A tryptophan on one of the target's helices sits where two hydrophobic side chains from a nanobody come together. The target is a NIPSNAP domain-containing protein from Actinomycetes, and the site spans that helical surface and a neighboring strand.

Target sequence: MPRTTQLRTYTIREGLLDEWAGKWRDLVVPLRLELGFEIGGAWLDRERSQFIWLISYEGEDTFEEANERYWASPKREALGLDPAEYLVGRDVRVVDPVQ

Starting nanobody: QLQLVESGGGLVQPGGSLRLSCEASGFTFSLYNMYWYRQAPGKQRELVAFISSSGRTSYADSVKGRFTISRDNAKNTVYLQMNSLRPEDTAIYYCVTLFTGGDEFFLYWGKGTPVTVSS

Modelled complex:
Amino acid sequence: MPRTTQLRTYTIREGLLDEWAGKWRDLVVPLRLELGFEIGGAWLDRERSQFIWLISYEGEDTFEEANERYWASPKREALGLDPAEYLVGRDVRVVDPVQ
Amino acid sequence: QLQLVESGGGLVQPGGSLRLSCEASGFTFSLYNMYWYRQAPGKQRELVAFISSSGRTSYADSVKGRFTISRDNAKNTVYLQMNSLRPEDTAIYYCVTLFTGGDEFFLYWGKGTPVTVSS
Repeated sequence: MPRTTQLRTYTIREGLLDEWAGKWRDLVVPLRLELGFEIGGAWLDRERSQFIWLISYEGEDTFEEANERYWASPKREALGLDPAEYLVGRDVRVVDPVQ
Repeated sequence: QLQLVESGGGLVQPGGSLRLSCEASGFTFSLYNMYWYRQAPGKQRELVAFISSSGRTSYADSVKGRFTISRDNAKNTVYLQMNSLRPEDTAIYYCVTLFTGGDEFFLYWGKGTPVTVSS
């Protein structure tokens, strides 16, 4: 299946941006990498309290199918991380690389 | 200057063993999670093993029971012990970390060390 890349922009509850980034680094990243996702980078926009990151997948199935496996994973549930406690807004876009 | 330098690769017969090392510099090694990836010719790179800053580990199913990741924080070094090697383990092996610099996070890759498993 072709490589799919999502640009994700999360608006984080004021005061929680650094806490979210730490949990993302320590809990989300290892599991995403284990499940075959790639991470293109991540950035903080402190003025807007936003966490911005690039996530990609290329495998025998689609990004959407792989993402469903991530959310259905017992390892994901065991993280004890509920994004609703941090996110007040979320924008997800499929993007293509500049050649 | 941030560096990850892999060593220990080579040619080995099936069933053999190799120990890879990755020496890190330019960051506080003990605070960082470390990863081993591999890329076989014509294949996508894949995660092989992970070790957290606290020593928690995980492995790809294809290597579980055969490979062991470890770290020595006093030497700023992460290791991959590879036992019972098979031809399908032939790849370039990369030491990787998620580097945090200011408000930016990115995967930093070593140059790689080649491993060939062949009769």

Every structure and binding outcome here was computed, so none should be taken as a measurement. Residues are numbered sequentially along each chain, not by an antibody scheme.

That tryptophan, target W24, met L98 and F105 of the binder's CDR3 loop, whose backbone also hydrogen-bonded to the target strand at A42 and L44. From the binder's framework, L47 lay against target L33 and E34, and Q44 hydrogen-bonded to target E58. Each round made replacements in the running best, initially this starting nanobody.

Round 1 paired N33H in CDR1 with G101I in CDR3. N33 had grazed target R25 and D26, while G101 had no lasting contact. I'd call the pair a heavy loser for predicted binding. The variant could not be placed reliably on the target, and such sparse original contacts don't explain why.

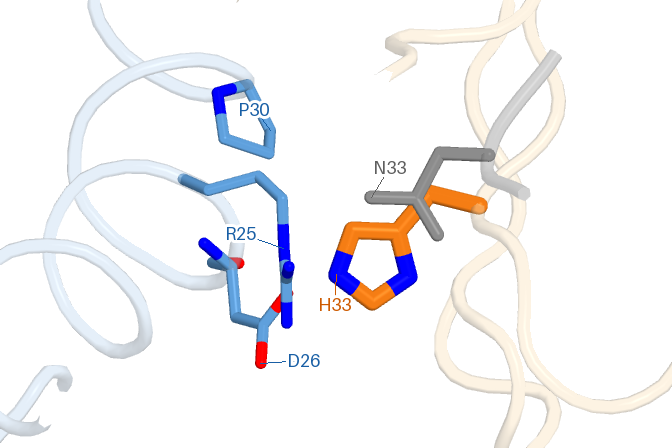
N33H near target R25, D26 and P30, with the old side chain gray, the new one orange and target residues blue. The close-ups each come from a single predicted structure, whose polar contacts are dashed; the discussion ignores those that don't recur across predictions.

Round 2 tried Y35V in CDR1, where the tyrosine rested on target L33. Relative to the running best, it was predicted to strongly disfavor complex formation. No dependable binding arrangement emerged, perhaps because valine is too short to reach that leucine.

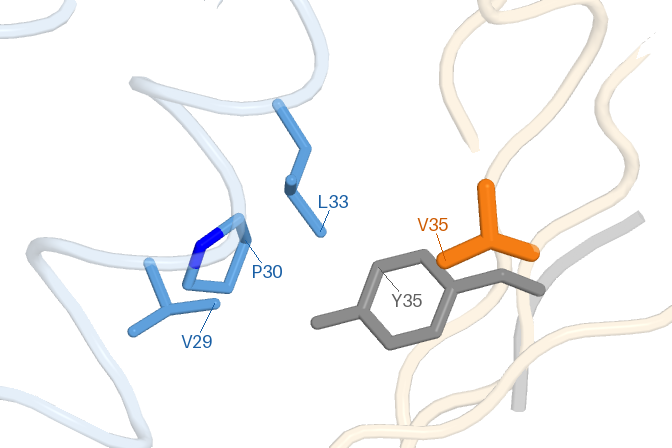
Y35V beside target V29, P30 and L33.

Round 3 combined Y35A, at the same contact with target L33, and R56I in CDR2, where arginine had brushed target D26. The variant's modelled engagement faded sharply. Its position on the target was uncertain. Losing the tyrosine ring is a plausible cause, though R56I may have contributed.

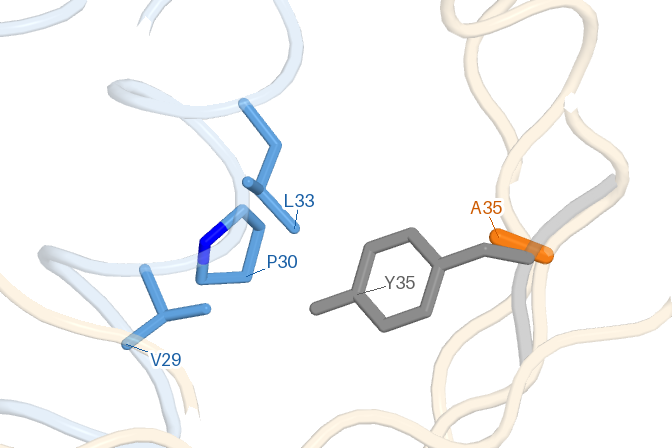
Y35A overlaid on the earlier design's pose, with target V29, P30 and L33.

Round 4 made Y35M and E104L, changing the residues that lay against target L33 and W43, respectively. The result was a large loss of predicted affinity, with no convincing complex. All three variants lacking Y35 had fared badly, suggesting that even a long hydrophobic chain cannot stand in for its ring, although only valine was tested alone.

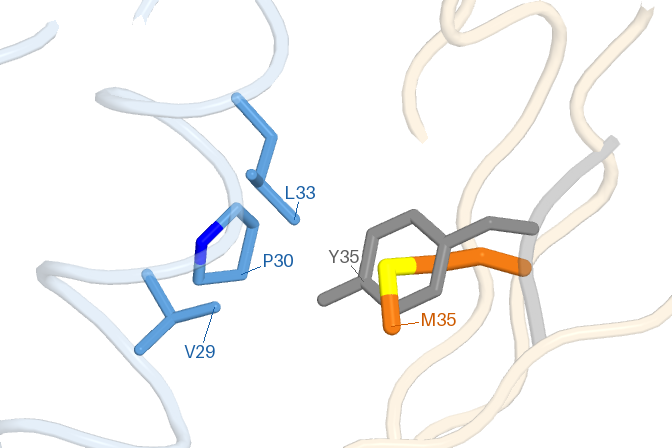
Y35M with target V29, P30 and L33.

Round 5 introduced D103Y and F105Y in CDR3. D103 had a salt bridge to target R46 and a backbone hydrogen bond to target L44, while F105 nestled against target W24, A42 and L44. In the predictions, this set fell far short of the running best. It found no reliable fit. Tyrosine cannot supply aspartate's charge, and an added hydroxyl at 105 may suit those nonpolar neighbors poorly.

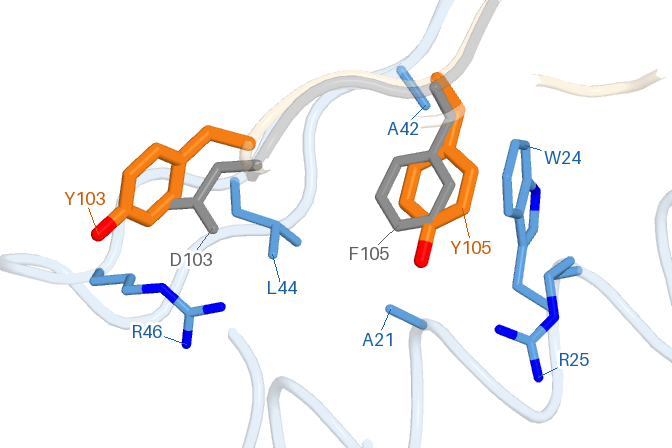
F105Y and D103Y among target A21, W24, R25, A42, L44 and R46.

Round 6 tested L98Y with D103E. L98 had touched target W24, R25 and V29, and D103 target L44 and R46. I'd call this a loser for predicted binding, by a wide margin. No trustworthy placement resulted. The ring might crowd the helix, or the longer acid might misalign the salt bridge.

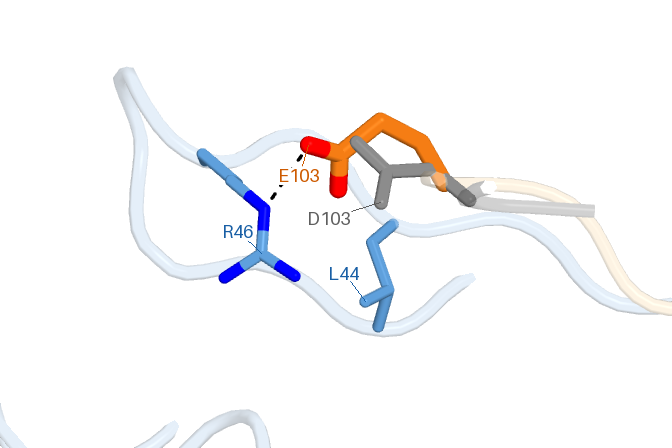
D103E next to target L44 and R46.

Round 7 made the single replacement E104I, where glutamate lay against target W43. The models suggested that it favored complex formation, and it became the running best. Isoleucine kept the same contact, and a hydrophobic side chain probably suits the broad indole ring better than a charged one.

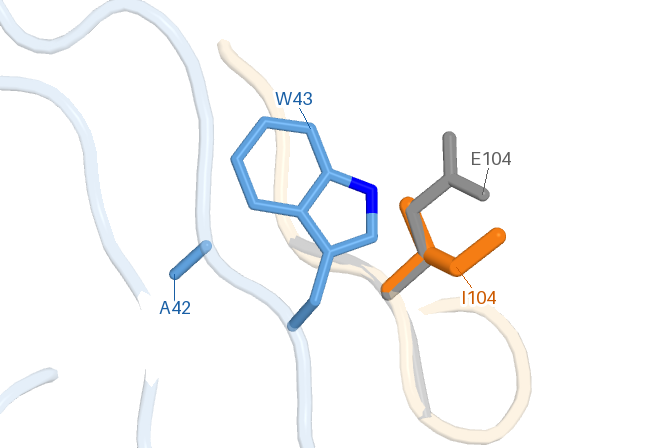
E104I beside target A42 and W43.

Round 8 tried N33P, at an asparagine that now hydrogen-bonded to target D26. Predicted engagement dropped steeply, and the complex could not be modelled with confidence. Proline cannot donate that hydrogen bond, and its rigid backbone may also have distorted CDR1.

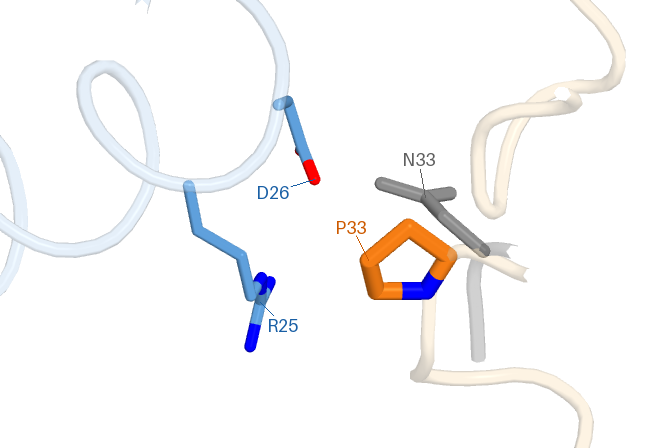
N33P near target R25 and D26.

Round 9 brought F50M in CDR2 together with F105L. F50 had rested on target P30, and F105 on target W24, A42 and L44. Computed affinity took a large loss. No clear binding mode remained, possibly because flat rings cover these surfaces better than aliphatic chains, though either replacement could be responsible.

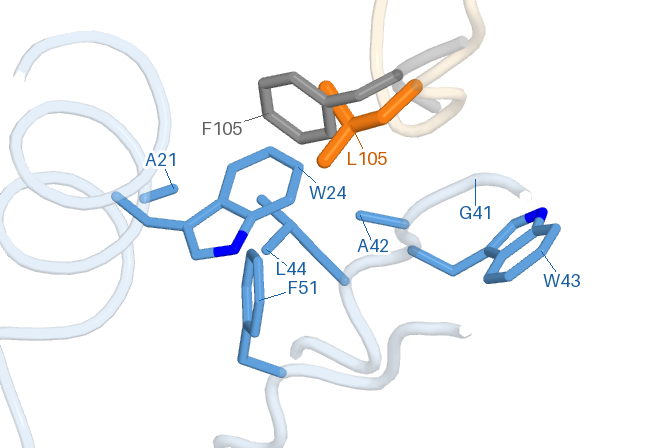
F105L overlaid on the earlier design's pose, with target residues including A21, W24, A42 and L44.

Round 10 combined N33H with T100S. N33 had its hydrogen bond to target D26, and T100 only skimmed target R25. The set outperformed the running best in the predictions, and both replacements were carried forward. H33 kept the hydrogen bond and also leaned on target D26, while S100 made no stable contact. Elsewhere, binder F105 reached target A21, and binder K64 no longer sat near the like charge of target K75. Any of these shifts could have helped.

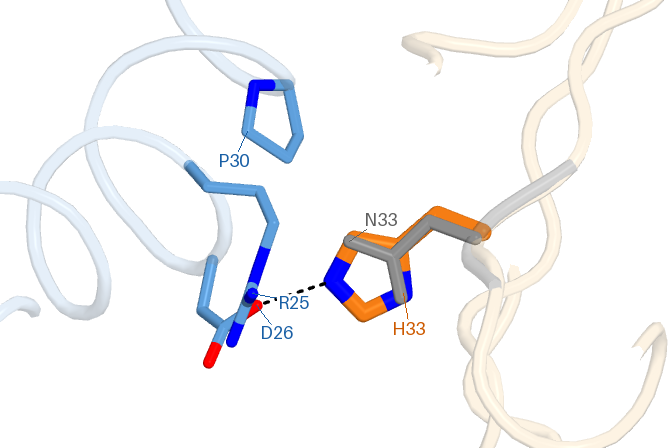
N33H with target R25, D26 and P30.

Round 11 tested D103I, at the aspartate contacting target L44 and R46. I'd call it a loser for predicted binding. Isoleucine retained the backbone bond and packing with target L44 but lost contact with target R46, which suggests that the arginine wants a polar partner.

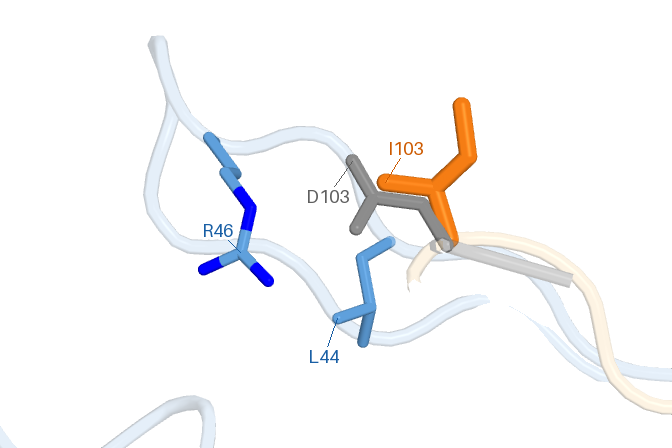
D103I beside target L44 and R46.

Round 12 paired D103I with H33I, changing the residues that met target R46 and D26, respectively. Modelled engagement weakened greatly, leaving no credible docking arrangement. The drop exceeded that of D103I alone, so removing the hydrogen bond to target D26 probably added to the cost.

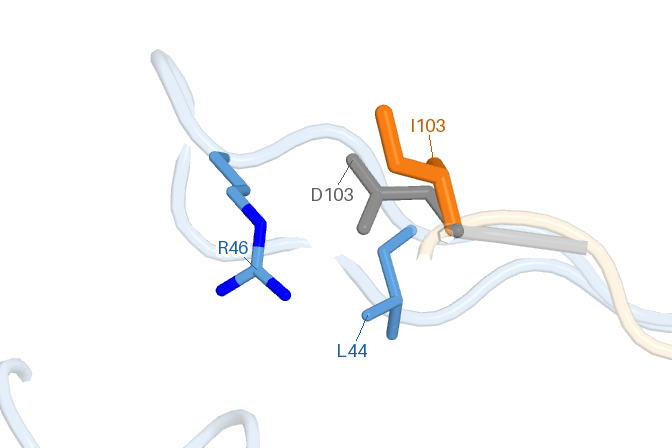
D103I with target L44 and R46.

Round 13 made F50L and I104V, where the old side chains touched target P30 and W43, respectively. Relative to the running best, the pair was predicted to disfavor complex formation. Both contacts survived, and binder S58 gained a hydrogen bond to target E34. One or both smaller side chains may simply have buried less surface.

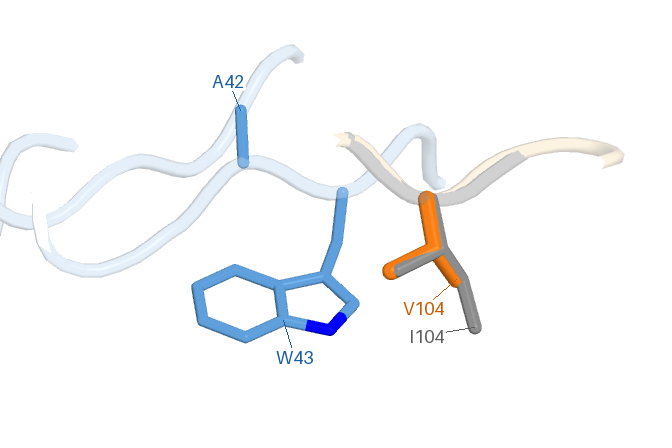
I104V near target A42 and W43.

Round 14 tried G101I alone, at a glycine with no persistent target contact. Predicted affinity fell a long way. Isoleucine found no steady partner either, and binder F105 lost its packing against target A21 and L44. Glycine permits backbone angles that isoleucine resists, so it may shape the loop that positions F105. This could also account for round 1.

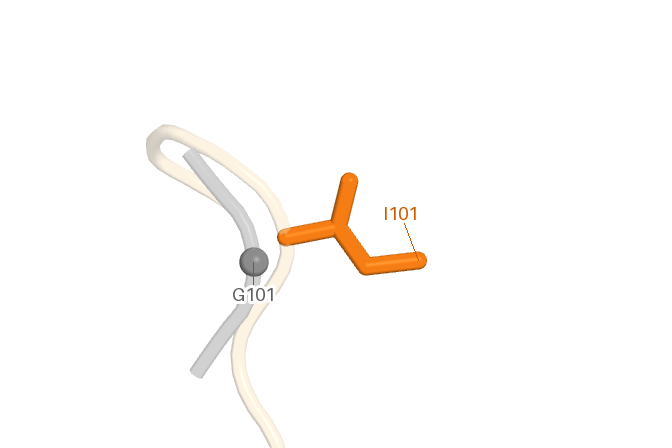
G101I in the binder, with no target residue close enough to be drawn.

Round 15 combined H33A with L107I in CDR3. H33 had bonded to and leaned on target D26, and L107 had touched target L33. The set badly underperformed the running best in the models, with no well-defined complex. Alanine's side chain cannot hydrogen-bond, and isoleucine branches differently from leucine, but their effects cannot be separated here.

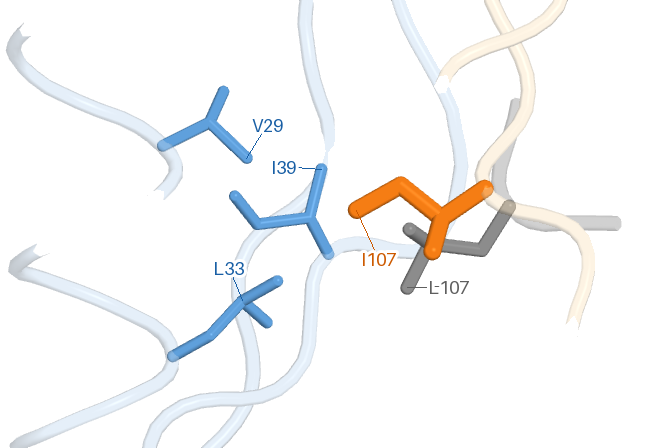
L107I among target V29, L33 and I39.

Round 16 introduced F50W and L98W. F50 had faced target P30, and L98 target W24, R25 and V29. I'd call the pair a big loser for predicted binding. The nanobody had no secure placement, perhaps because at least one site lacked room for tryptophan.

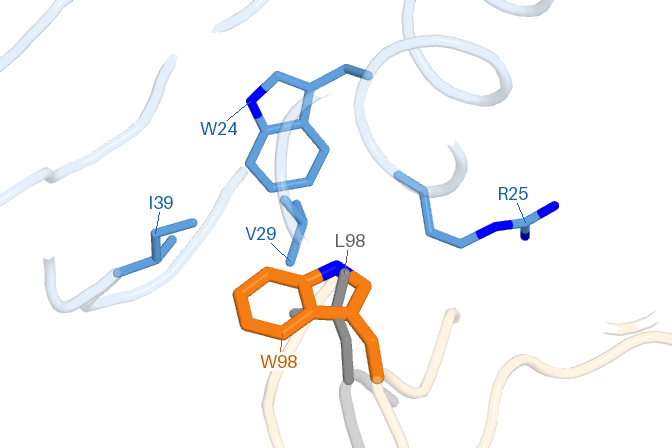
L98W with target W24, R25, V29 and I39.

Round 17 made H33N and I104W, at the contacts with target D26 and W43, respectively. The pair was predicted to favor complex formation and became the running best. N33 kept the hydrogen bond to target D26. W104 only grazed target A42 and W43, but binder F106 now settled against target G41 and W43. Meanwhile, binder D103 and F105 lost their packing with target L44, and binder K64 was again near target K75. A rearrangement of CDR3 may have outweighed those costs, though neither replacement was isolated.

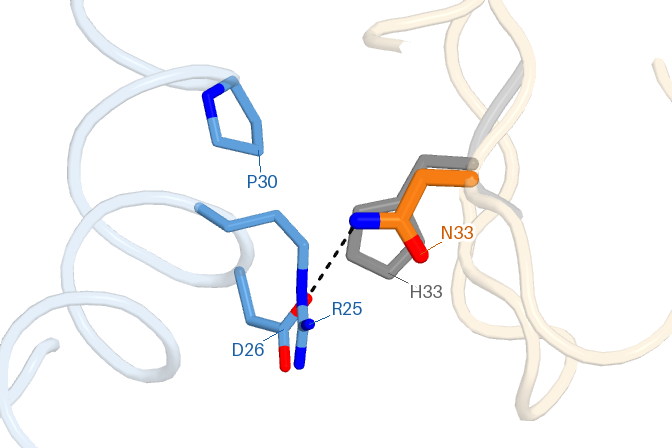
H33N near target R25, D26 and P30.

Round 18 tested D103N, at the salt bridge to target R46. Predicted engagement stayed about level, and the running best was kept. N103 held the backbone bond to target L44 and hydrogen-bonded to target R46, as did the backbone of binder G102. Binder F106 added a contact with target G40, while binder Q44 lost its packing against target E58. Neutral hydrogen bonds apparently could substitute for the salt bridge.

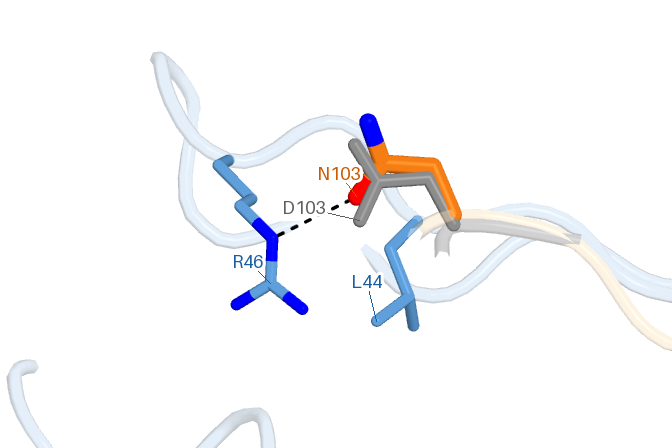
D103N beside target L44 and R46.

The best design overall came from round 17. With position 33 back to asparagine, it differed from the start only by T100S and E104W, yet its predicted binding was far better and its interface was confidently modelled.

Final sequence: QLQLVESGGGLVQPGGSLRLSCEASGFTFSLYNMYWYRQAPGKQRELVAFISSSGRTSYADSVKGRFTISRDNAKNTVYLQMNSLRPEDTAIYYCVTLFSGGDWFFLYWGKGTPVTVSS

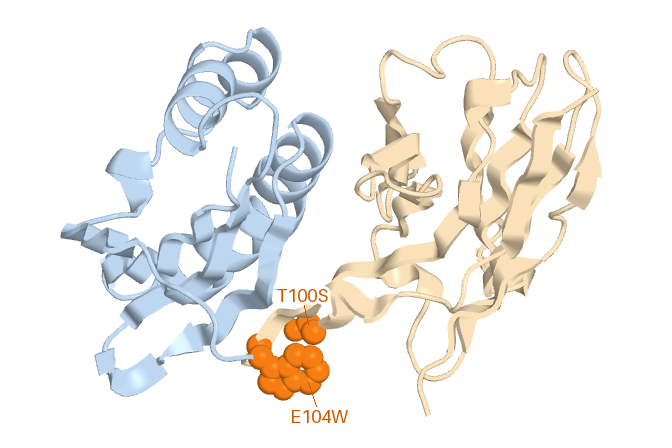
The final complex, with the target pale blue, the binder pale orange and side chains that differ from the start as orange spheres.

Along this target's strand, the predictions favor a CDR3 that makes backbone hydrogen bonds to target A42 and L44. Binder position 103 wants a short polar partner for target R46, either aspartate or asparagine. Position 104 did best with a sizable hydrophobic residue near target W43, isoleucine or tryptophan. Beside it, the best design placed F105 against target A21, W24 and A42, and F106 against target G41 and W43.

On the helical surface, the predictions favor keeping binder Y35 on target L33, binder F50 on target P30 and binder L98 on target W24, with asparagine or histidine at binder position 33 to hydrogen-bond to target D26. The case for binder F50, L98 and F105 is less direct, since they were only changed in paired replacements. The clearest things to avoid in the binder are a small side chain at 35, proline at 33, a nonpolar residue at 103 and a bulky branched one in place of G101, which seemed to matter without any steady contact of its own.